The target is a type II toxin-antitoxin system toxin of the PemK/MazF family, possibly only one domain of the full protein. Toxins of this family are best known as ribonucleases. The binder is a single-chain minibinder of 88 residues, built from four helices. Every structure and every effect on binding described here was computed by a structure prediction model; these are presumably reasonable guesses, and none was measured.

Target sequence: MKPGRASPTPNRWPTTPTGSHSTLVTTPHNRSARGEVWLAQVDKPRPVVVLTRDPLAGMLNAVIAAPVTSTIRGLSTEVTVGPRDGVRRESVANLDNVQLVPRTRLIRRVGRVRPETIAAICRALAIATGCQP

Starting binder sequence: QSKIDRIEELIKLIEKAAKSRGNNPKVERAIEVAKSYIKKFKKSGGKISKKTVRLFQVIVFLIIEEVFSDDPEAFSDYLELAESIISQ

Folding the sequences together gives this model.
Amino acid sequence: MKPGRASPTPNRWPTTPTGSHSTLVTTPHNRSARGEVWLAQVDKPRPVVVLTRDPLAGMLNAVIAAPVTSTIRGLSTEVTVGPRDGVRRESVANLDNVQLVPRTRLIRRVGRVRPETIAAICRALAIATGCQP
Amino acid sequence: QSKIDRIEELIKLIEKAAKSRGNNPKVERAIEVAKSYIKKFKKSGGKISKKTVRLFQVIVFLIIEEVFSDDPEAFSDYLELAESIISQ
């Protein structure tokens, strides 16, 4: 036996199959978009909010992201996120800990924040970095 | 050549590219913030918390994103350069 392998030729198969393939999304895994919430392997698995602008967020080897924590301190650098944003419990995006997250560390998408939440995150980021107007 | 000197050269390169692309007050303000971080780095003798370096790196990446958003190849080149200089 054996094997081969056969790695079969990756030829051009006919593209008109019959079946139920229409229910599947063909978007590559780990391609993120701005505002999406992903489970990410940083110091440990935790949700992060992707902040890099589209379309670059899906193309780059790393994205700027704000980690989410259920530890809420009420700081101006924290932005509330919760079930309406795809996070399981009331939490905050913590802009004091904004960081680059390699794309290979993005495990799966768990939600997306609303545009007003992105605006609040941008204001909190300006505070955290000292880039306030 | 020290790491701080290389960071300062990176900021000067980005500033020159930004000026050649016209005035953008948001970029100008962010560059001034980056320069203030460089002054702090020089004063500290290079002893800087990891959190401060992370924030600085994000600031630089946001500047590059704003300056080069319409030029993906330049964007990628500058991000790689910035990562190599700052994260090492």

The site on the target was largely nonpolar. It drew on helix residues P55, L56, M59, L125, A128 and T129, strand residues I64, Q99 and L100, and loop residues including L60, N61, V98, G130 and C131. Two charged target residues, R53 and D96, interrupted that surface. In the starting model, binder helix 3 supplied most of the contacts: V58 met target V98 and Q99, F61 met L100, L62 met I64 and L125, and E65 and E66 formed salt bridges with R53. Helix 2 reached the end of the target chain through R29, V33 and Y37, while F75 and L79 on helix 4 covered L56 and L60.

The first mutant carried two replacements in the starting binder, I to L at position 59 and P to K at position 72. I59, on helix 3, had touched target T129 and C131; P72, on helix 4, had no steady target contact. Mutant vs. the template: predicted to be much stronger, so both replacements were kept. L59 stayed against C131, and K72 now lay along M59. Binder R29 and R54 also gained hydrogen bonds, to the backbone of G130 and to N97. The long K72 side chain probably reached a surface that proline could not, but the pair was never split, so neither replacement can claim the gain.

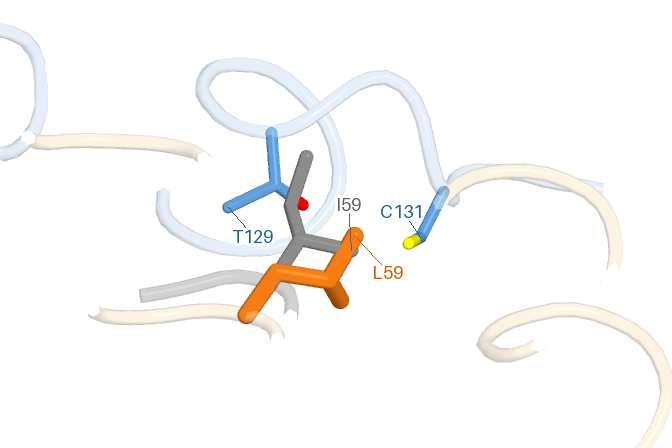
I to L at position 59, with the old binder side chain in gray, the new one in orange and the target's T129 and C131 in blue. Here and below, any dashes link polar atoms that lie close in one sampled model; the text goes by what most predictions agree on, which may be fewer bonds.

The next mutant placed tryptophan at two positions: E to W at 65 on helix 3 and F to W at 75 on helix 4. In the template, E65 lay against target T52, and F75 covered L56, M59 and L60. Under this double replacement, binding to the target was predicted to be worse, and the template stood. W65 still met T52, but W75 now touched P55 instead of its three former neighbors, and F61 lost I64. Tryptophan's bulk may have been hard to fit here, though which position suffered more is unknown.

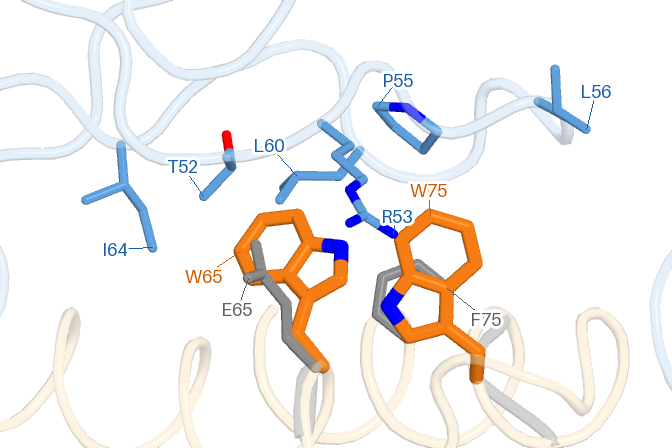
E to W at position 65 and F to W at position 75, near target residues T52, R53, P55, L56, L60 and I64.

Two charges came next, L to K at position 55 and K to D at position 72. L55, on helix 3, had rested against target A128, and K72 against M59. The predicted interface was likely worse than that of the template, which was retained. The new side chains did find partners: K55 formed a salt bridge with D96 and a hydrogen bond to the backbone of A128, and D72 formed a salt bridge with R53. The binder shifted, however, and E66 lost its own salt bridge with R53. One acid may simply have taken another's place, leaving little net benefit.

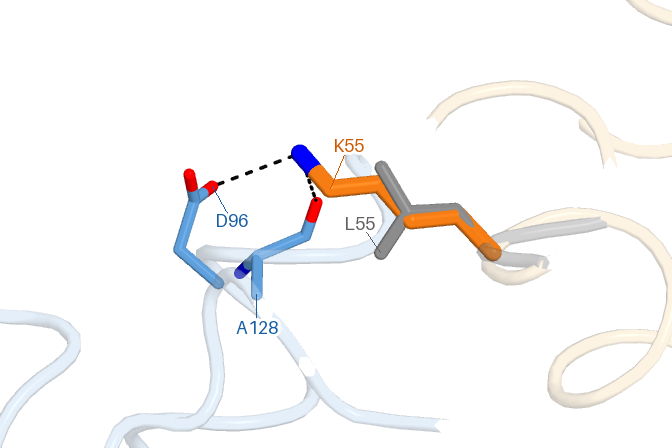
L to K at position 55, beside the target's D96 and A128.

A single replacement followed, K to R at position 51 on helix 3. K51 had lain against target D96 and formed a salt bridge with it. Introduced into the template, the replacement was predicted to produce no net change in binding, and it was not carried forward. R51 kept the salt bridge with D96. Both side chains are long and positively charged, which probably explains why they were interchangeable here.

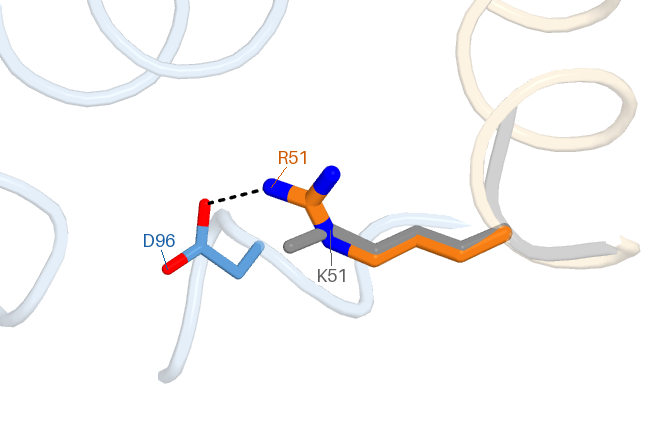
K to R at position 51, facing the target's D96.

The following mutant combined L to Q at position 59 with K to R at position 72. L59 had touched target C131 and K72 had touched M59. For binding to the target, the pair was predicted to be strongly detrimental, and the template stayed as it was. R72 still met M59, whereas Q59 made only slight contact with T129 and C131. Nearby, V33 lost G130 and Y37 lost its hydrogen bond to the backbone of T129. A polar amide is probably a poor substitute for leucine at position 59, although the two replacements were not tested apart.

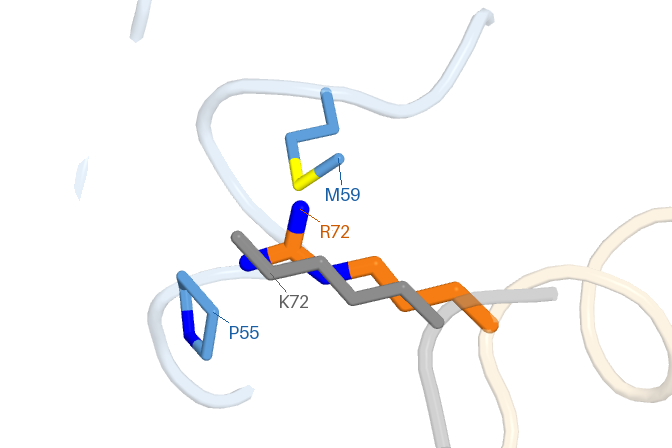
K to R at position 72, near the target's P55 and M59.

Position 75 was then revisited alone, F to I. F75 had covered target L56, M59 and L60. The model suggested that this replacement does not affect recognition of the target, and the template was unchanged. I75 held on to L56 only, and the binder shifted: Q57 gained L100, while R29, K51 and R54 lost polar contacts. Isoleucine is smaller than phenylalanine but still nonpolar, which may be why the loss of contacts cost so little.

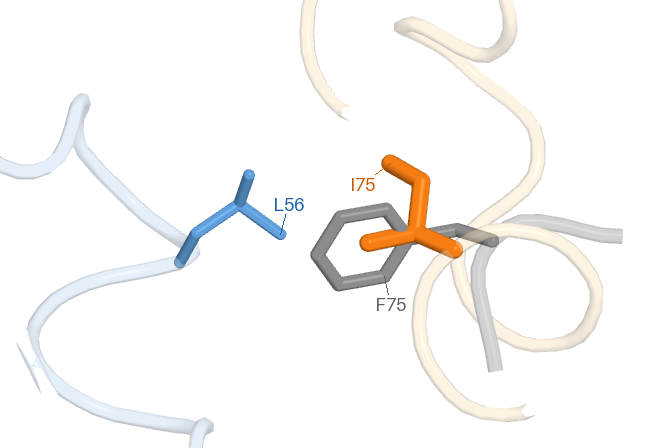
F to I at position 75, against the target's L56.

The next mutant changed only V58, on helix 3, from V to N. V58 had sat among target I64, V98 and Q99. Mutant vs. the template: predicted to be much weaker, so valine was restored. The modelled complex was too uncertain for any contact of N58 to be trusted. The likely reason is that asparagine brought a polar group to a spot where valine had met the nonpolar I64 and V98.

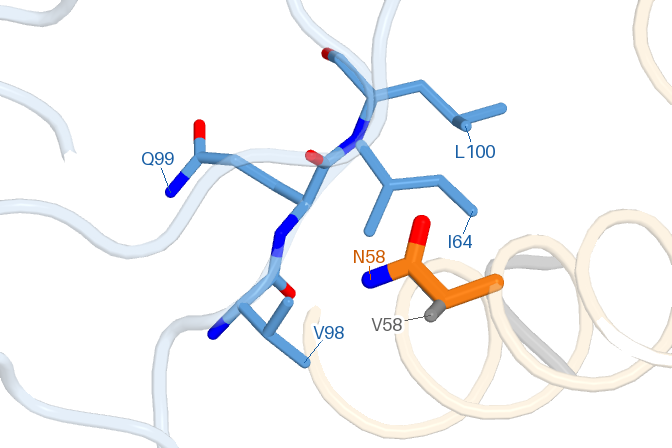
V to N at position 58, among the target's I64, V98, Q99 and L100.

Another pair changed K to E at position 51 and F to V at position 75. K51 had paired with target D96, and F75 had covered L56, M59 and L60. Under this pair, binding to the target was predicted to be far worse, and neither replacement was kept. No reliable placement emerged for either new side chain. Glutamate and D96 are both negative, so repulsion is a plausible cause, but V75 changed at the same time and its share cannot be separated.

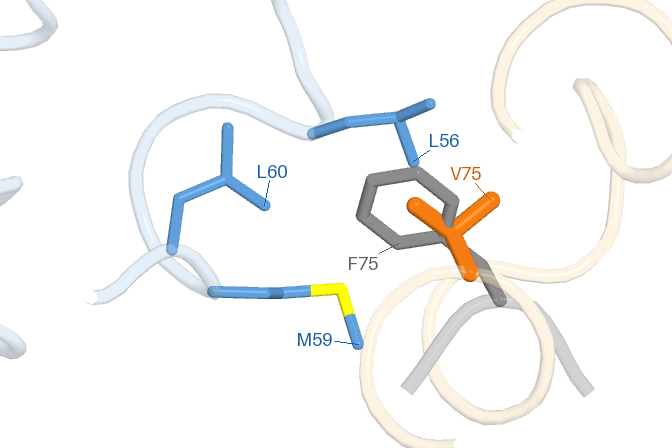
F to V at position 75, near the target's L56, M59 and L60.

Position 58 came up again, V to T, together with E to N at position 83 on helix 4. V58 had its contacts with target I64, V98 and Q99, and E83 had a hydrogen bond to N61. The predicted interface was likely much worse than that of the template, which again stood. T58 met V98 and L125 but no longer I64 or Q99, N83 touched L100 rather than bonding to N61, and L62 also lost I64. Threonine's added polarity may have hurt at position 58, but the lost glutamate could equally have contributed.

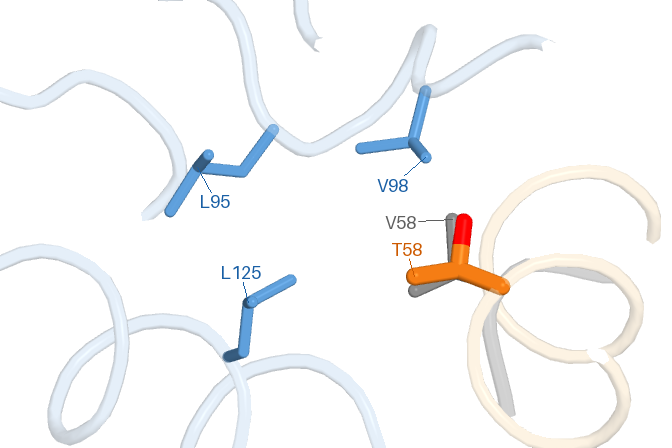
V to T at position 58, near the target's L95, V98 and L125.

The next replacement was S to L at position 87, in the loop after helix 4, where S87 had made no steady target contact. Introduced into the template, it was predicted to produce a gain in binding, and L87 was carried forward. The new side chain brushed target A62 and L100, both nonpolar, which suits leucine better than serine. The contact was slight, and the K51 salt bridge with D96 and the R54 hydrogen bond to N97 disappeared, so the contacts only partly account for the gain.

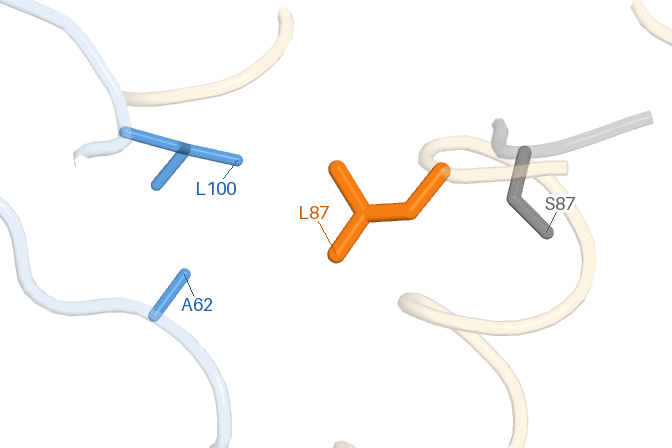
S to L at position 87, close to the target's A62 and L100.

With L87 in place, two neighbors on helix 4 were changed: F to M at position 75 and S to R at position 76. F75 now rested against target L56, and S76 only grazed M59. For binding to the target, the pair was predicted to be beneficial, and both replacements joined the template. M75 kept L56 and R76 settled more firmly against M59. The binder shifted, E65 formed a salt bridge with R53, and E83 gained L60 and a hydrogen bond to the backbone of A62. The longer R76 probably offered more contact surface than serine, but the two effects were not separated.

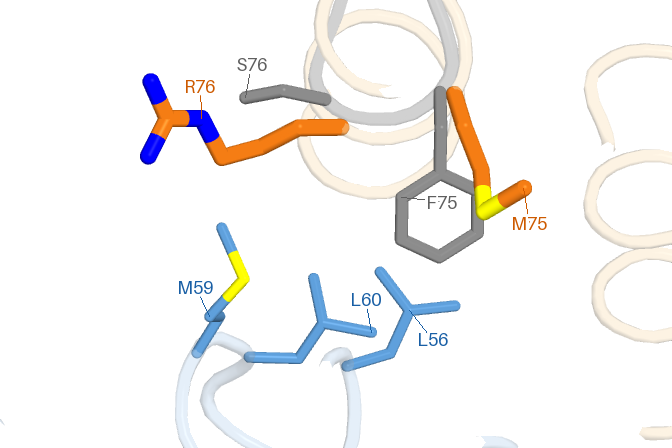
F to M at position 75 and S to R at position 76, by the target's L56, M59 and L60.

A single change on helix 3 came next, Q to K at position 57. Q57 had made only light contact with target L100. The model suggested that this replacement hinders recognition of the target, and glutamine was retained. K57 touched L100 just as lightly, but the binder shifted and E65 lost its salt bridge with R53. V58 and R76 each gained a contact, with L100 and L56, so the contacts do not fully explain the result; a positive charge beside a nonpolar leucine may have been unfavorable.

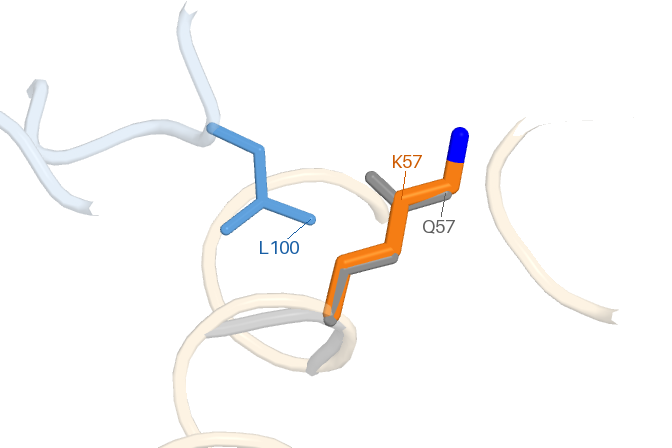
Q to K at position 57, near the target's L100.

The following mutant paired K to R at position 51 with L to V at position 79 on helix 4. K51 now lay against target D96 without a salt bridge, and L79 touched L56 and L60. Mutant vs. the template: predicted to be stronger, and both replacements were adopted. R51 stayed against D96, while V79 met M59 and L60. After a shift of the binder, K72 and M75 both reached P55. The smaller valine may have let helix 4 settle closer. K to R at 51 had been neutral alone in an earlier template, which hints at position 79 without proving it.

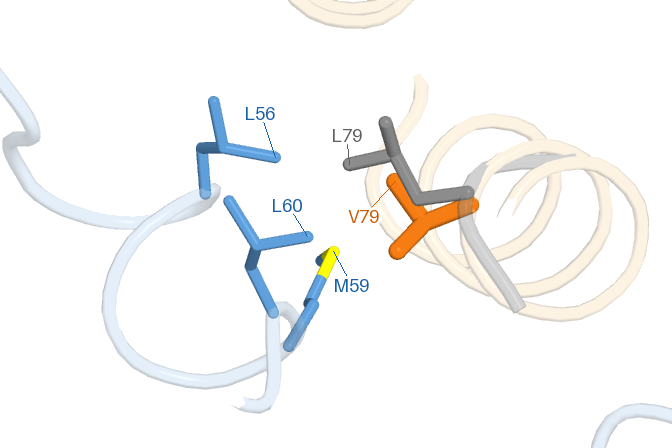
L to V at position 79, against the target's L56, M59 and L60.

Two helix 3 residues were then changed together, V to T at position 58 and L to D at position 62. V58 had met target I64, V98 and Q99, and L62 had met I64 and L125. Under this pair, binding to the target was predicted to be far worse, and the template was kept. Neither new side chain could be placed with confidence. An aspartate facing nonpolar I64 and L125 would probably be costly, but T58 changed too, so the blame stays shared.

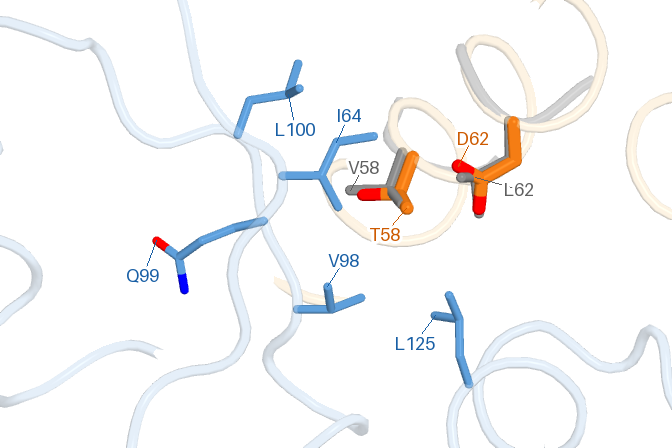
V to T at position 58 and L to D at position 62, near the target's I64, V98, Q99, L100 and L125.

The next mutant joined K to F at position 12 on helix 1 with R to E at position 29 on helix 2. K12 had no steady target contact; R29 touched C131 and made a hydrogen bond to the backbone of G130. The predicted interface was likely equal to that of the template, which was left unchanged. F12 still met nothing steadily, while E29 touched C131 and Q132 and made a hydrogen bond to the backbone of Q132. One backbone hydrogen bond probably made up for the other, even with the charge reversed.

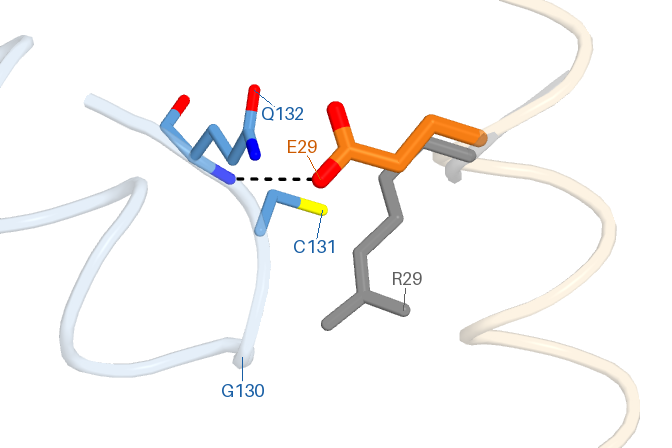
R to E at position 29, by the target's G130, C131 and Q132.

At position 54 on helix 3, R was replaced by Q. R54 had lain against target Q99. Introduced into the template, this replacement was predicted to produce no net change in binding, and arginine stayed. Q54 kept the contact with Q99 and added a hydrogen bond to it. That bond may have offset the loss of arginine's length and charge.

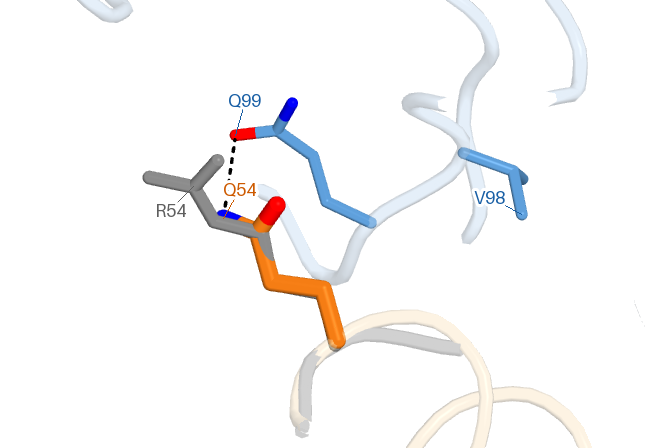
R to Q at position 54, beside the target's V98 and Q99.

Another pair introduced two lysines, F to K at position 61 on helix 3 and R to K at position 76 on helix 4. F61 had covered target L60 and L100, and R76 had lain against M59. For binding to the target, the pair was predicted to be strongly detrimental, and the template stood. The model gave no dependable position for either lysine. Exchanging an aromatic ring for a charge beside two leucines is the likelier problem, since R76 and K76 carry the same charge, but this was not tested separately.

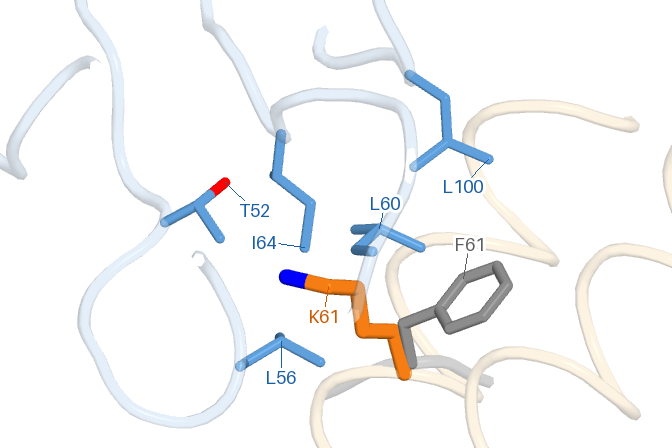
F to K at position 61, near the target's T52, L56, L60, I64 and L100.

One more mutant changed L to E at position 13 on helix 1 and E to K at position 80 on helix 4. Neither residue had a steady target contact. The model suggested that the pair does not affect recognition of the target, and neither replacement was kept. E13 remained without contact. K80 made a hydrogen bond to the backbone of M59, but E83 lost its hydrogen bond to N61, and the one may have cancelled the other.

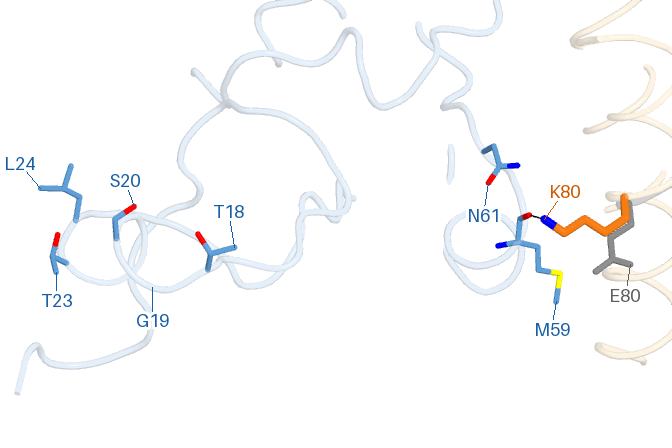
E to K at position 80, near the target's T18, G19, S20, T23, L24, M59 and N61.

The best design overall was therefore the template that already held L59, K72, L87, M75, R76, R51 and V79. It was predicted to be far better than the starting binder, with a confidently modelled interface.

Best design sequence: QSKIDRIEELIKLIEKAAKSRGNNPKVERAIEVAKSYIKKFKKSGGKISKRTVRLFQVLVFLIIEEVFSDDKEAMRDYVELAESIILQ

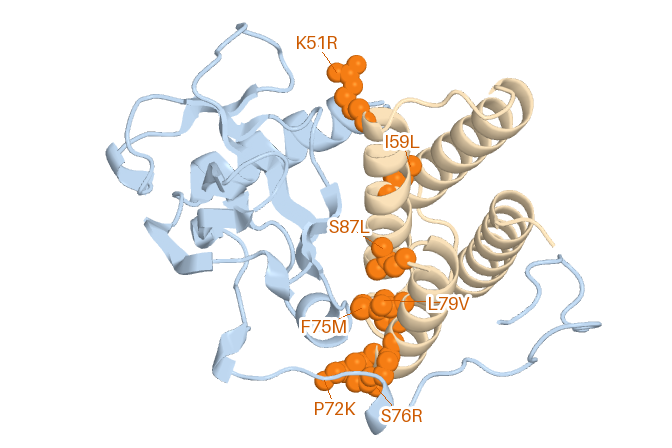
The whole complex of the best design, with the target in pale blue, the binder in pale orange and the side chains that differ from the start shown as orange spheres.

For this target, the predictions favor a binder whose helix 3 presents a nonpolar face. V58, against target I64, V98 and Q99, is the clearest case: asparagine alone was predicted to be very harmful, and threonine appeared in two mutants that fared as badly. F61, L62 and L59 also seem to need nonpolar side chains, since lysine, aspartate and glutamine there all accompanied large predicted losses, though always alongside a second change. L55 is best left nonpolar for the same reason, with the same doubt. Lysine at position 57 is better avoided.

The charged target residues favor matched partners. A positive side chain at position 51 suits D96, with lysine and arginine equivalent when compared directly; glutamate there came with a large loss, in a pair. E65 suits R53. Positions 29 and 54 are more forgiving: R or E at 29, and R or Q at 54, were predicted to serve about equally well, with the 29 result coming from a pair.

On helix 4, the predictions favor moderate nonpolar side chains facing P55, L56, M59 and L60. At position 75, isoleucine matched phenylalanine, and methionine was part of an improvement, while tryptophan and valine appeared only in weaker pairs. V79, K72 and R76 likewise arrived in improved pairs, so their separate worth is unsettled. E83, with its contacts to L60 and N61, is worth keeping, although its one replacement was tested beside a change at 58. A leucine at position 87, near L100, is a modest addition that was predicted to help by itself. V33 and Y37, which hold the end of the target chain, were never varied and are most safely left alone.